# Reshaping a minibinder for an LprI-like domain

The target is a lysozyme inhibitor LprI-like N-terminal domain-containing protein from Flavobacteriaceae, possibly just one domain of it, and the starting design is a 74-residue minibinder. Every effect described here rests on how a computer model rates the interface it predicts, so structures and outcomes alike are computed, not measured.

Target sequence: MKSYLSLTLFLLIFSFSFGQRKLTESELINIQTQIEKDAVKLKDSLNSNKDEFTTEYEIEIKIDLYKVNELRKRKIEIDWSTAGMSNAVYQEEKGYDKLLNKYYSILKNKLSTEDRKALTESQRNWIKFRDSERKLSSIISYDQYSGGGTIQSNIRAGKFCEITEQRLIEIIGYINRIVE

Starting design: MLEELERQFEESLLDLAERFRRDGISRKEFWDELEAIYQDYAEIYKGFGYSPSPVADFYFDFLGNFDYLISRFR

Here is the predicted structure of the unmutated complex.
């Protein structure tokens, strides 16, 4: 039984290996279209289950994050090479940056004109931090510091994405703390 | 089956990290072997019809955590 199952497993691996490949523009459009359709289904499900404790932005935030996460996942399903993963994670970072701009705007609109100055200053300082961290991360990837290798592209992409995602989470957290 | 593959992948990465700490393989050798382990398991997942995304997610988590472990300048 175990030997027979192991042989079957081995044969299935060979039968289904398609090899990684670069994503075409047509495939990207199809992925994005399918994500939008799946996001509508998820939204309908979340709305059906909401209750008196569901907050104003809870569902919208979940849908926005779902779309970003699924785009990364589905791109990697086609191109899981080192370069393909970096591409998917840099695109993920751009998705979080777009959401950061959206939710920063929402938070800003919830504040008085006077208090918006503190938010604007905080965001300006975070942009300076982000840009300096990106530079430092790129420097540490140099052969003399890291040892080099193509993997350094993945490390940089992951760091860029983490910085932006963390800020998005912080801004969303501020929105959720504001009395409705 | 997927659960066993995940365990084997995670163990392979932990074994590599232990060999790096214990045996002093170069950082380049460590990085090259790490990338190879990821590629092998991503291909195995794909061969079974599984998404390689969980493999990629663990790999990126491992990379982020390992940066602190590799910093041993004295």

The binder meets the target mainly through its second and third helices. Its W31, L34, Y59 and L63 gather around target I151, while Y38 and F60 rest on target M85. Nearby, binder A42, E43, K46 and P52 lie against target W80, and binder D57 forms a salt bridge with target R72. Each mutant carries several swaps in the binder and is compared with the parent, the best design so far.

1. After E35I+F60L, the binder is predicted to lose much of the parent's affinity. The model cannot place it confidently. In the parent, E35 hydrogen-bonds to target T82 and T150, and F60 covers target M85, V89, N154 and G158. Isoleucine cannot make those bonds and leucine offers less surface, so either could be responsible.

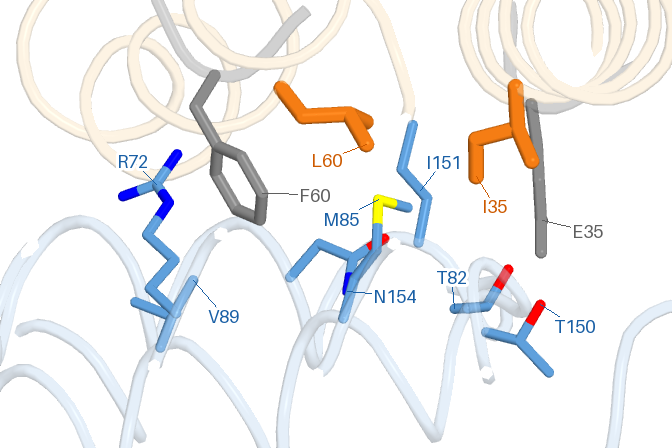
F60L and E35I laid onto the parent's pose near target T82, M85, V89 and T150, with old side chains gray, new ones orange and target residues blue. Here and below, any dashes link polar atoms that lie close in one sampled model; only those that persist from model to model count as bonds in the text.

2. Upon F48R+A56H, the modelled complex forms far less readily, again with no reliable pose. F48 had rested on the target's hydrophobic L9 and I13, unpromising partners for a charged arginine. A56 had fitted against target I76, where histidine may be too bulky.

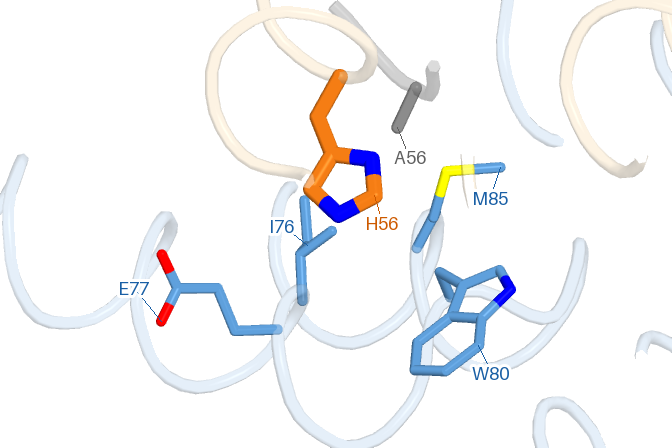
A56H beside target I76, E77, W80 and M85.

3. In the Y38F+F60K mutant, the predicted interaction is weakened. The pose shifts, and F38 keeps neither the tyrosine's hydrogen bond to the target W80 backbone nor its contact with M85. K60 finds a salt bridge with target E92 but lies near the like-charged R72, plausibly a poor trade for an aromatic ring on a hydrophobic patch.

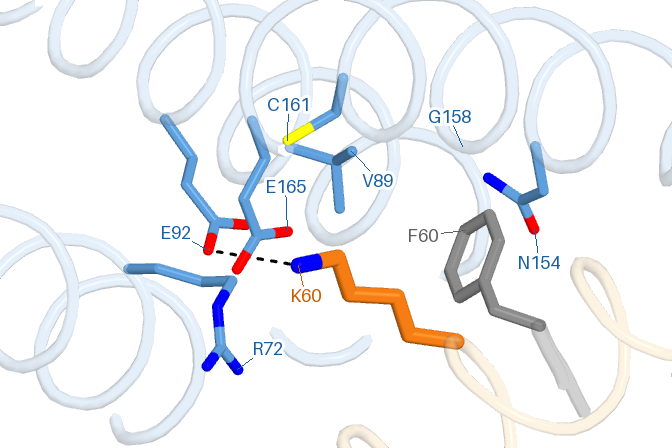
F60K among target R72, V89, E92 and N154.

4. The P52Q+S53D+A56S+D57S mutant is expected to bind far more weakly than the parent. No convincing pose emerges. The swaps put polar groups where P52 and A56 met target I76, replace the serine touching target K73, and remove the acid paired with target R72. Their separate costs are unknown.

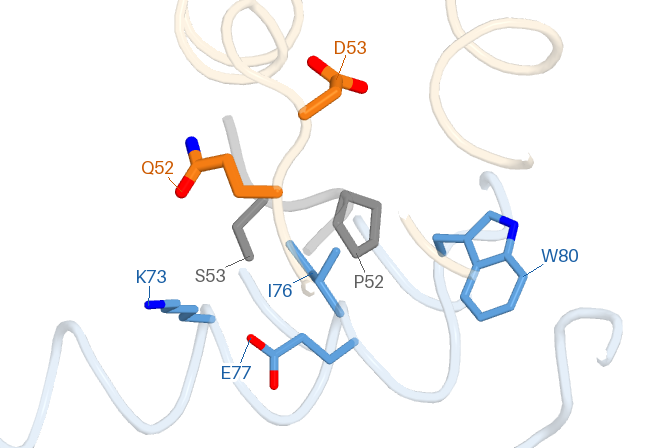
P52Q and S53D laid onto the parent's pose beside target K73, I76, E77 and W80.

5. After P52V+S53A, the binder shows a predicted gain in affinity and becomes the new parent. V52 still touches target I76 and E77, and A53 still touches K73. Both now hydrogen-bond to target E77 through their backbones, and binder K46 gains a salt bridge to it. Proline has no backbone NH, so replacing it may let the start of the third helix engage this acid better.

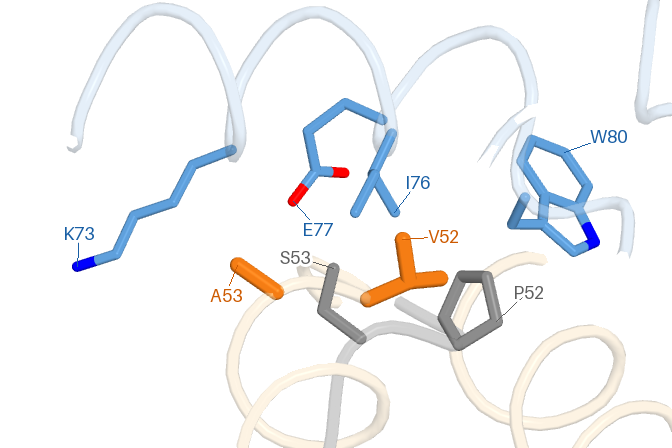
P52V and S53A beside target K73, I76, E77 and W80.

6. Upon W31L+Q39L+K46W+A56V, the complex is predicted to form much less readily. L31 keeps target I151 but loses I155 and the tryptophan's hydrogen bond to the S146 backbone. L39 gives up bonds to target Q20 and the W80 backbone, and W46 loses the bonds to E77. V56 adds contact with target M85, apparently too little to offset so many polar losses.

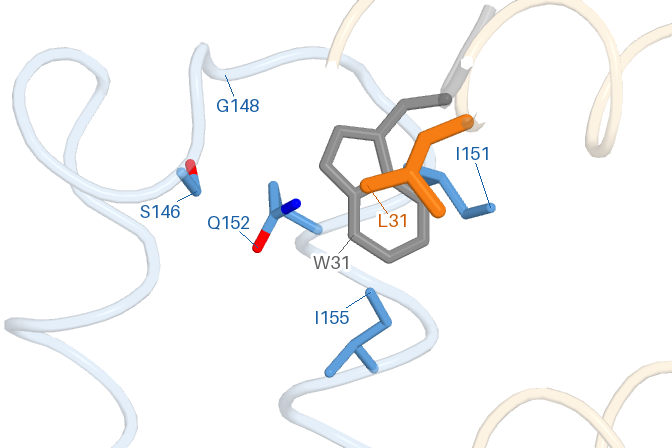
W31L near target S146, I151 and I155.

7. In the E35R+L63D mutant, the computed interaction is greatly weakened. R35 still hydrogen-bonds to target T82 and T150, though with the opposite charge. D63 trades leucine's contacts with target I151 and I155 for a salt bridge to K159. Losing that hydrophobic cover is a plausible cause, but the arginine may contribute.

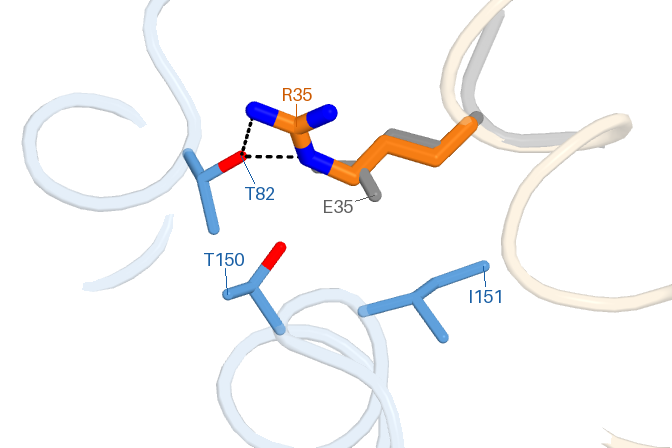
E35R beside target T82, T150 and I151.

8. The A42W+Y59I mutant is expected to bind much more weakly than the parent. Its placement on the target is uncertain. Tryptophan may not fit where the small A42 met target W80. Isoleucine, meanwhile, lacks the reach of Y59, which spanned target M85 and I151 and hydrogen-bonded to N154.

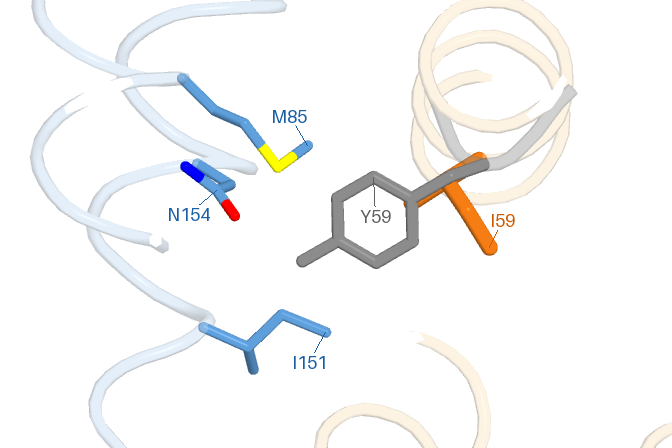
Y59I near target M85, I151 and N154.

9. After K28L+W31F+A42L+E43K, the binder suffers a large predicted loss in affinity. L28 settles against target G147, and F31 keeps I151 and I155 but cannot bond to the S146 backbone. K43 loses the glutamate's bond to target W80. L42 reaches both W80 and M85, yet binder Y38 loses its bond to the W80 backbone, which may reflect crowding.

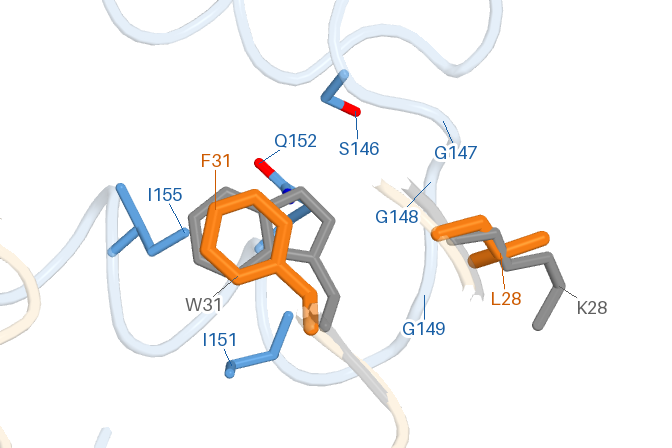
W31F and K28L near target S146, G147, I151 and I155.

10. Upon Y38I+Q39H+S51N+F60S, the modelled complex forms far less readily. Neither I38 nor S60 holds a lasting contact, so two aromatic rings are gone from target M85, a likely source of the loss. H39 keeps the bond to the target W80 backbone but drops Q20, and N51 touches target E77 without the serine's hydrogen bond.

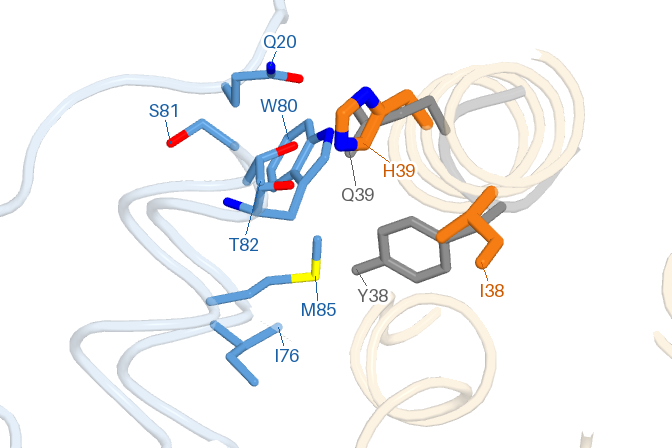
Q39H and Y38I near target Q20, W80 and M85.

11. In the K28R+F30L+Y38F+V55L mutant, the predicted interaction is strengthened, and this becomes the parent. R28 lies along target G147 and G149, where lysine only grazed G147. F38 rests on target W80 and M85 without the tyrosine's hydrogen bond, while positions 30 and 55 make no lasting contact before or after. No one swap can take the credit, but the hydroxyl at 38 looks dispensable, which points toward F60K as the trouble in mutant 3.

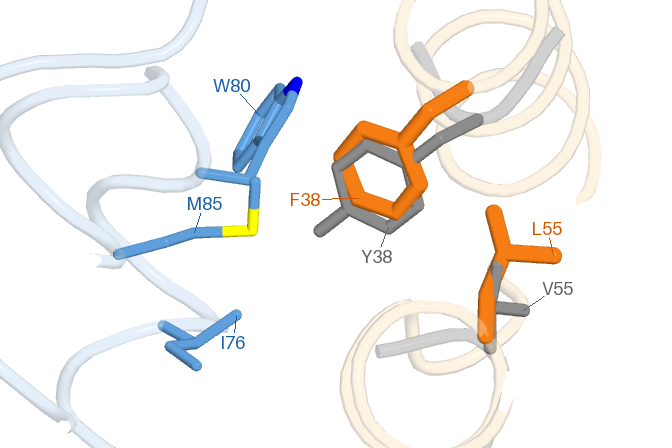
Y38F and V55L near target I76, W80 and M85.

12. The R28G+E43K mutant is expected to bind about as well as the parent, which stays in place. G28 gives up most of the arginine's contact with the target's glycine loop, and K43 loses the hydrogen bond that E43 makes to target S17 in this parent. Both positions seem peripheral, so R28 probably does not explain the previous gain by itself.

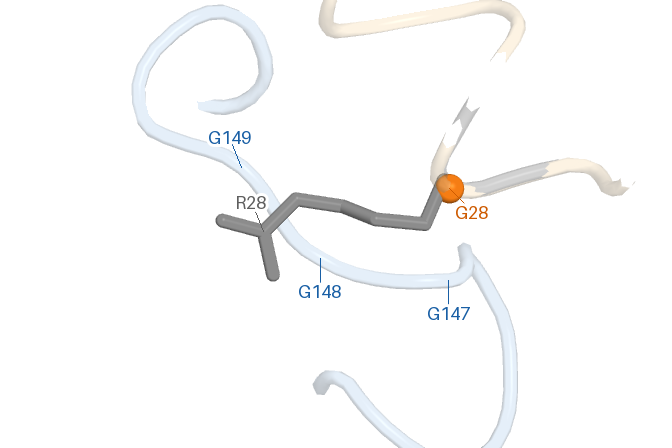
R28G beside target G147, G148 and G149.

13. After A53E+F60H, the binder is predicted to lose affinity relative to the parent. E53 keeps its backbone bond to target E77 and adds a salt bridge with K73. H60 holds target M85 and N154 but loses V89, and binder A56 leaves target I76. The smaller, more polar ring may cost more than the salt bridge returns.

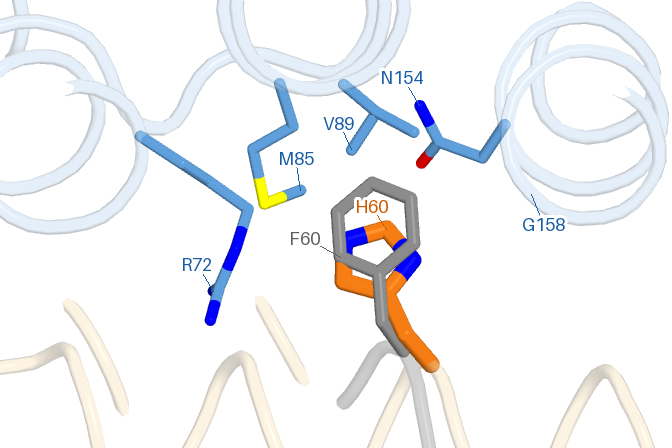
F60H near target M85, V89 and N154.

14. Upon Q39S+Y50R, the computed complex forms less readily. Serine seems too short to make glutamine's bonds to target Q20 and the W80 backbone, and binder Y59 also loses target I151. Position 50 only brushes target E77 with either residue, so the contacts point more toward Q39S.

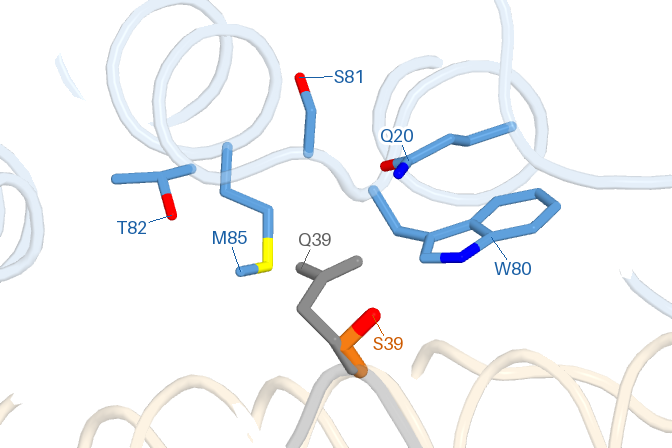
Q39S near target Q20, W80 and T82.

15. In the L34M+L63I mutant, the modelled interaction is strengthened, making this the new parent. M34 sits on target I151 as leucine did. I63 retains target I151 and I155 and adds N154. Both swaps stay hydrophobic and may simply fit this helix more closely.

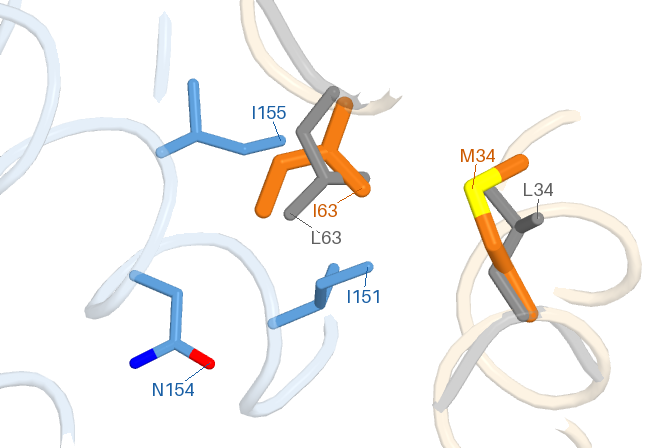
L63I and L34M beside target I151, N154 and I155.

16. The R28Q+Q39H+A42D+F60E mutant is expected to bind far more weakly than the parent. The model finds no dependable pose. Acids replace the alanine on target W80 and the phenylalanine on M85 and V89, where burying charge should be costly. Q39's hydrogen bonds are also at risk, while position 28 has already tolerated glycine.

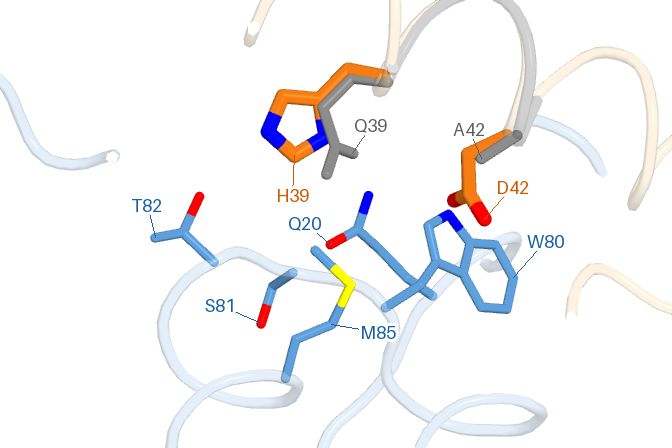
Q39H and A42D laid onto the parent's pose near target Q20, W80 and M85.

17. After Y50N+V52Y, the binder shows a large predicted drop in affinity. N50 loses only a glancing contact with target E77. Y52 keeps the valine's partners and adds hydrogen bonds to the target backbone at I76 and E77. However, binder A56 loses target I76 and Y59 loses M85, suggesting that the larger ring props the third helix away. A role for Y50 cannot be excluded.

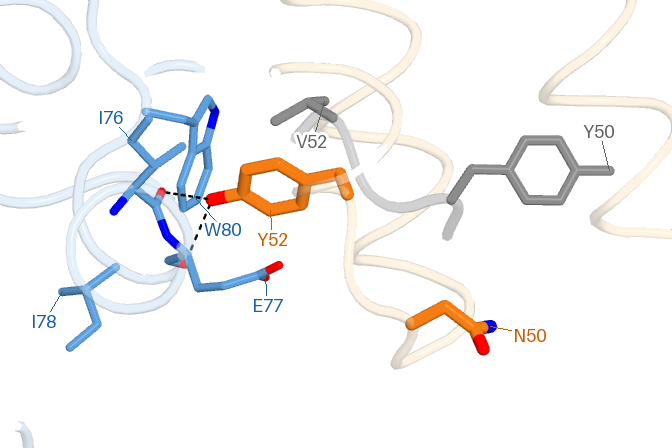
V52Y and Y50N near target I76, E77 and W80.

18. Upon E35Q+E43D+K46Y+A53W, the complex is predicted to form about as readily as before, and the parent is kept. Q35 preserves the bonds to target T82 and T150, so a charge seems unnecessary there. D43 exchanges contact with target F16 for a bond to W80, and Y46 gives up E77 while touching G19 and W80. W53 keeps the alanine's contacts. Binder S51 and V52 also lose some hold on the target, and the contacts do not explain why this costs so little.

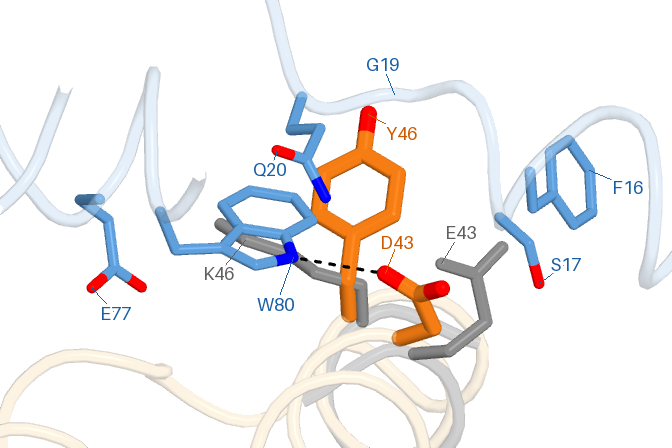
K46Y and E43D near target F16, G19, E77 and W80.

The best design overall is mutant 15, which carries P52V+S53A, K28R+F30L+Y38F+V55L and L34M+L63I. Its interface is modelled with confidence, and it is predicted to bind far better than the starting design.

Final design: MLEELERQFEESLLDLAERFRRDGISRRELWDEMEAIFQDYAEIYKGFGYSVAPLADFYFDFIGNFDYLISRFR

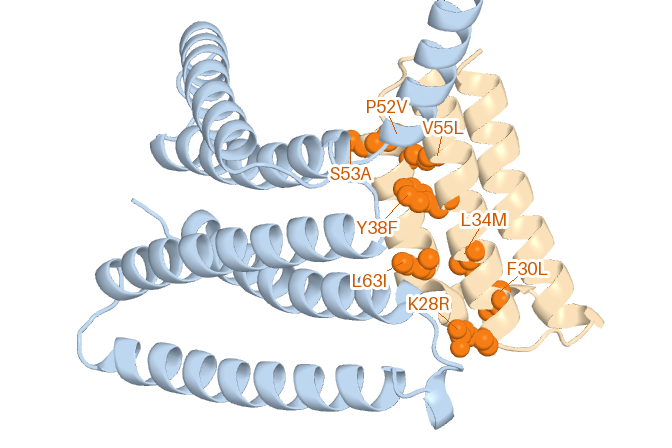
The final complex, with the target pale blue, the binder pale orange and the side chains that differ from the start as orange spheres.

So what does this target want? Every swap came with others, so these are patterns rather than isolated effects. The predictions favor hydrophobic cover over target M85, V89, I151 and I155, supplied by binder W31, M34, F38, Y59, F60 and I63. Every mutant that replaces F60 or W31 fares worse. Against target I76 and W80, they favor compact side chains: alanine at binder 42 and 56, and valine at 52, whose backbone can bond to target E77.

Around that core, the predictions favor glutamate or glutamine at binder 35 for target T82 and T150, and glutamine at 39 for target Q20 and the W80 backbone. Binder D57 keeps its salt bridge with target R72, though its worth is never tested alone. Positions 28, 43, 46 and 53 appear more forgiving. The changes to avoid are charges on the hydrophobic patches and bulk at 42, 52 or 56, even when they bring a new salt bridge or hydrogen bond.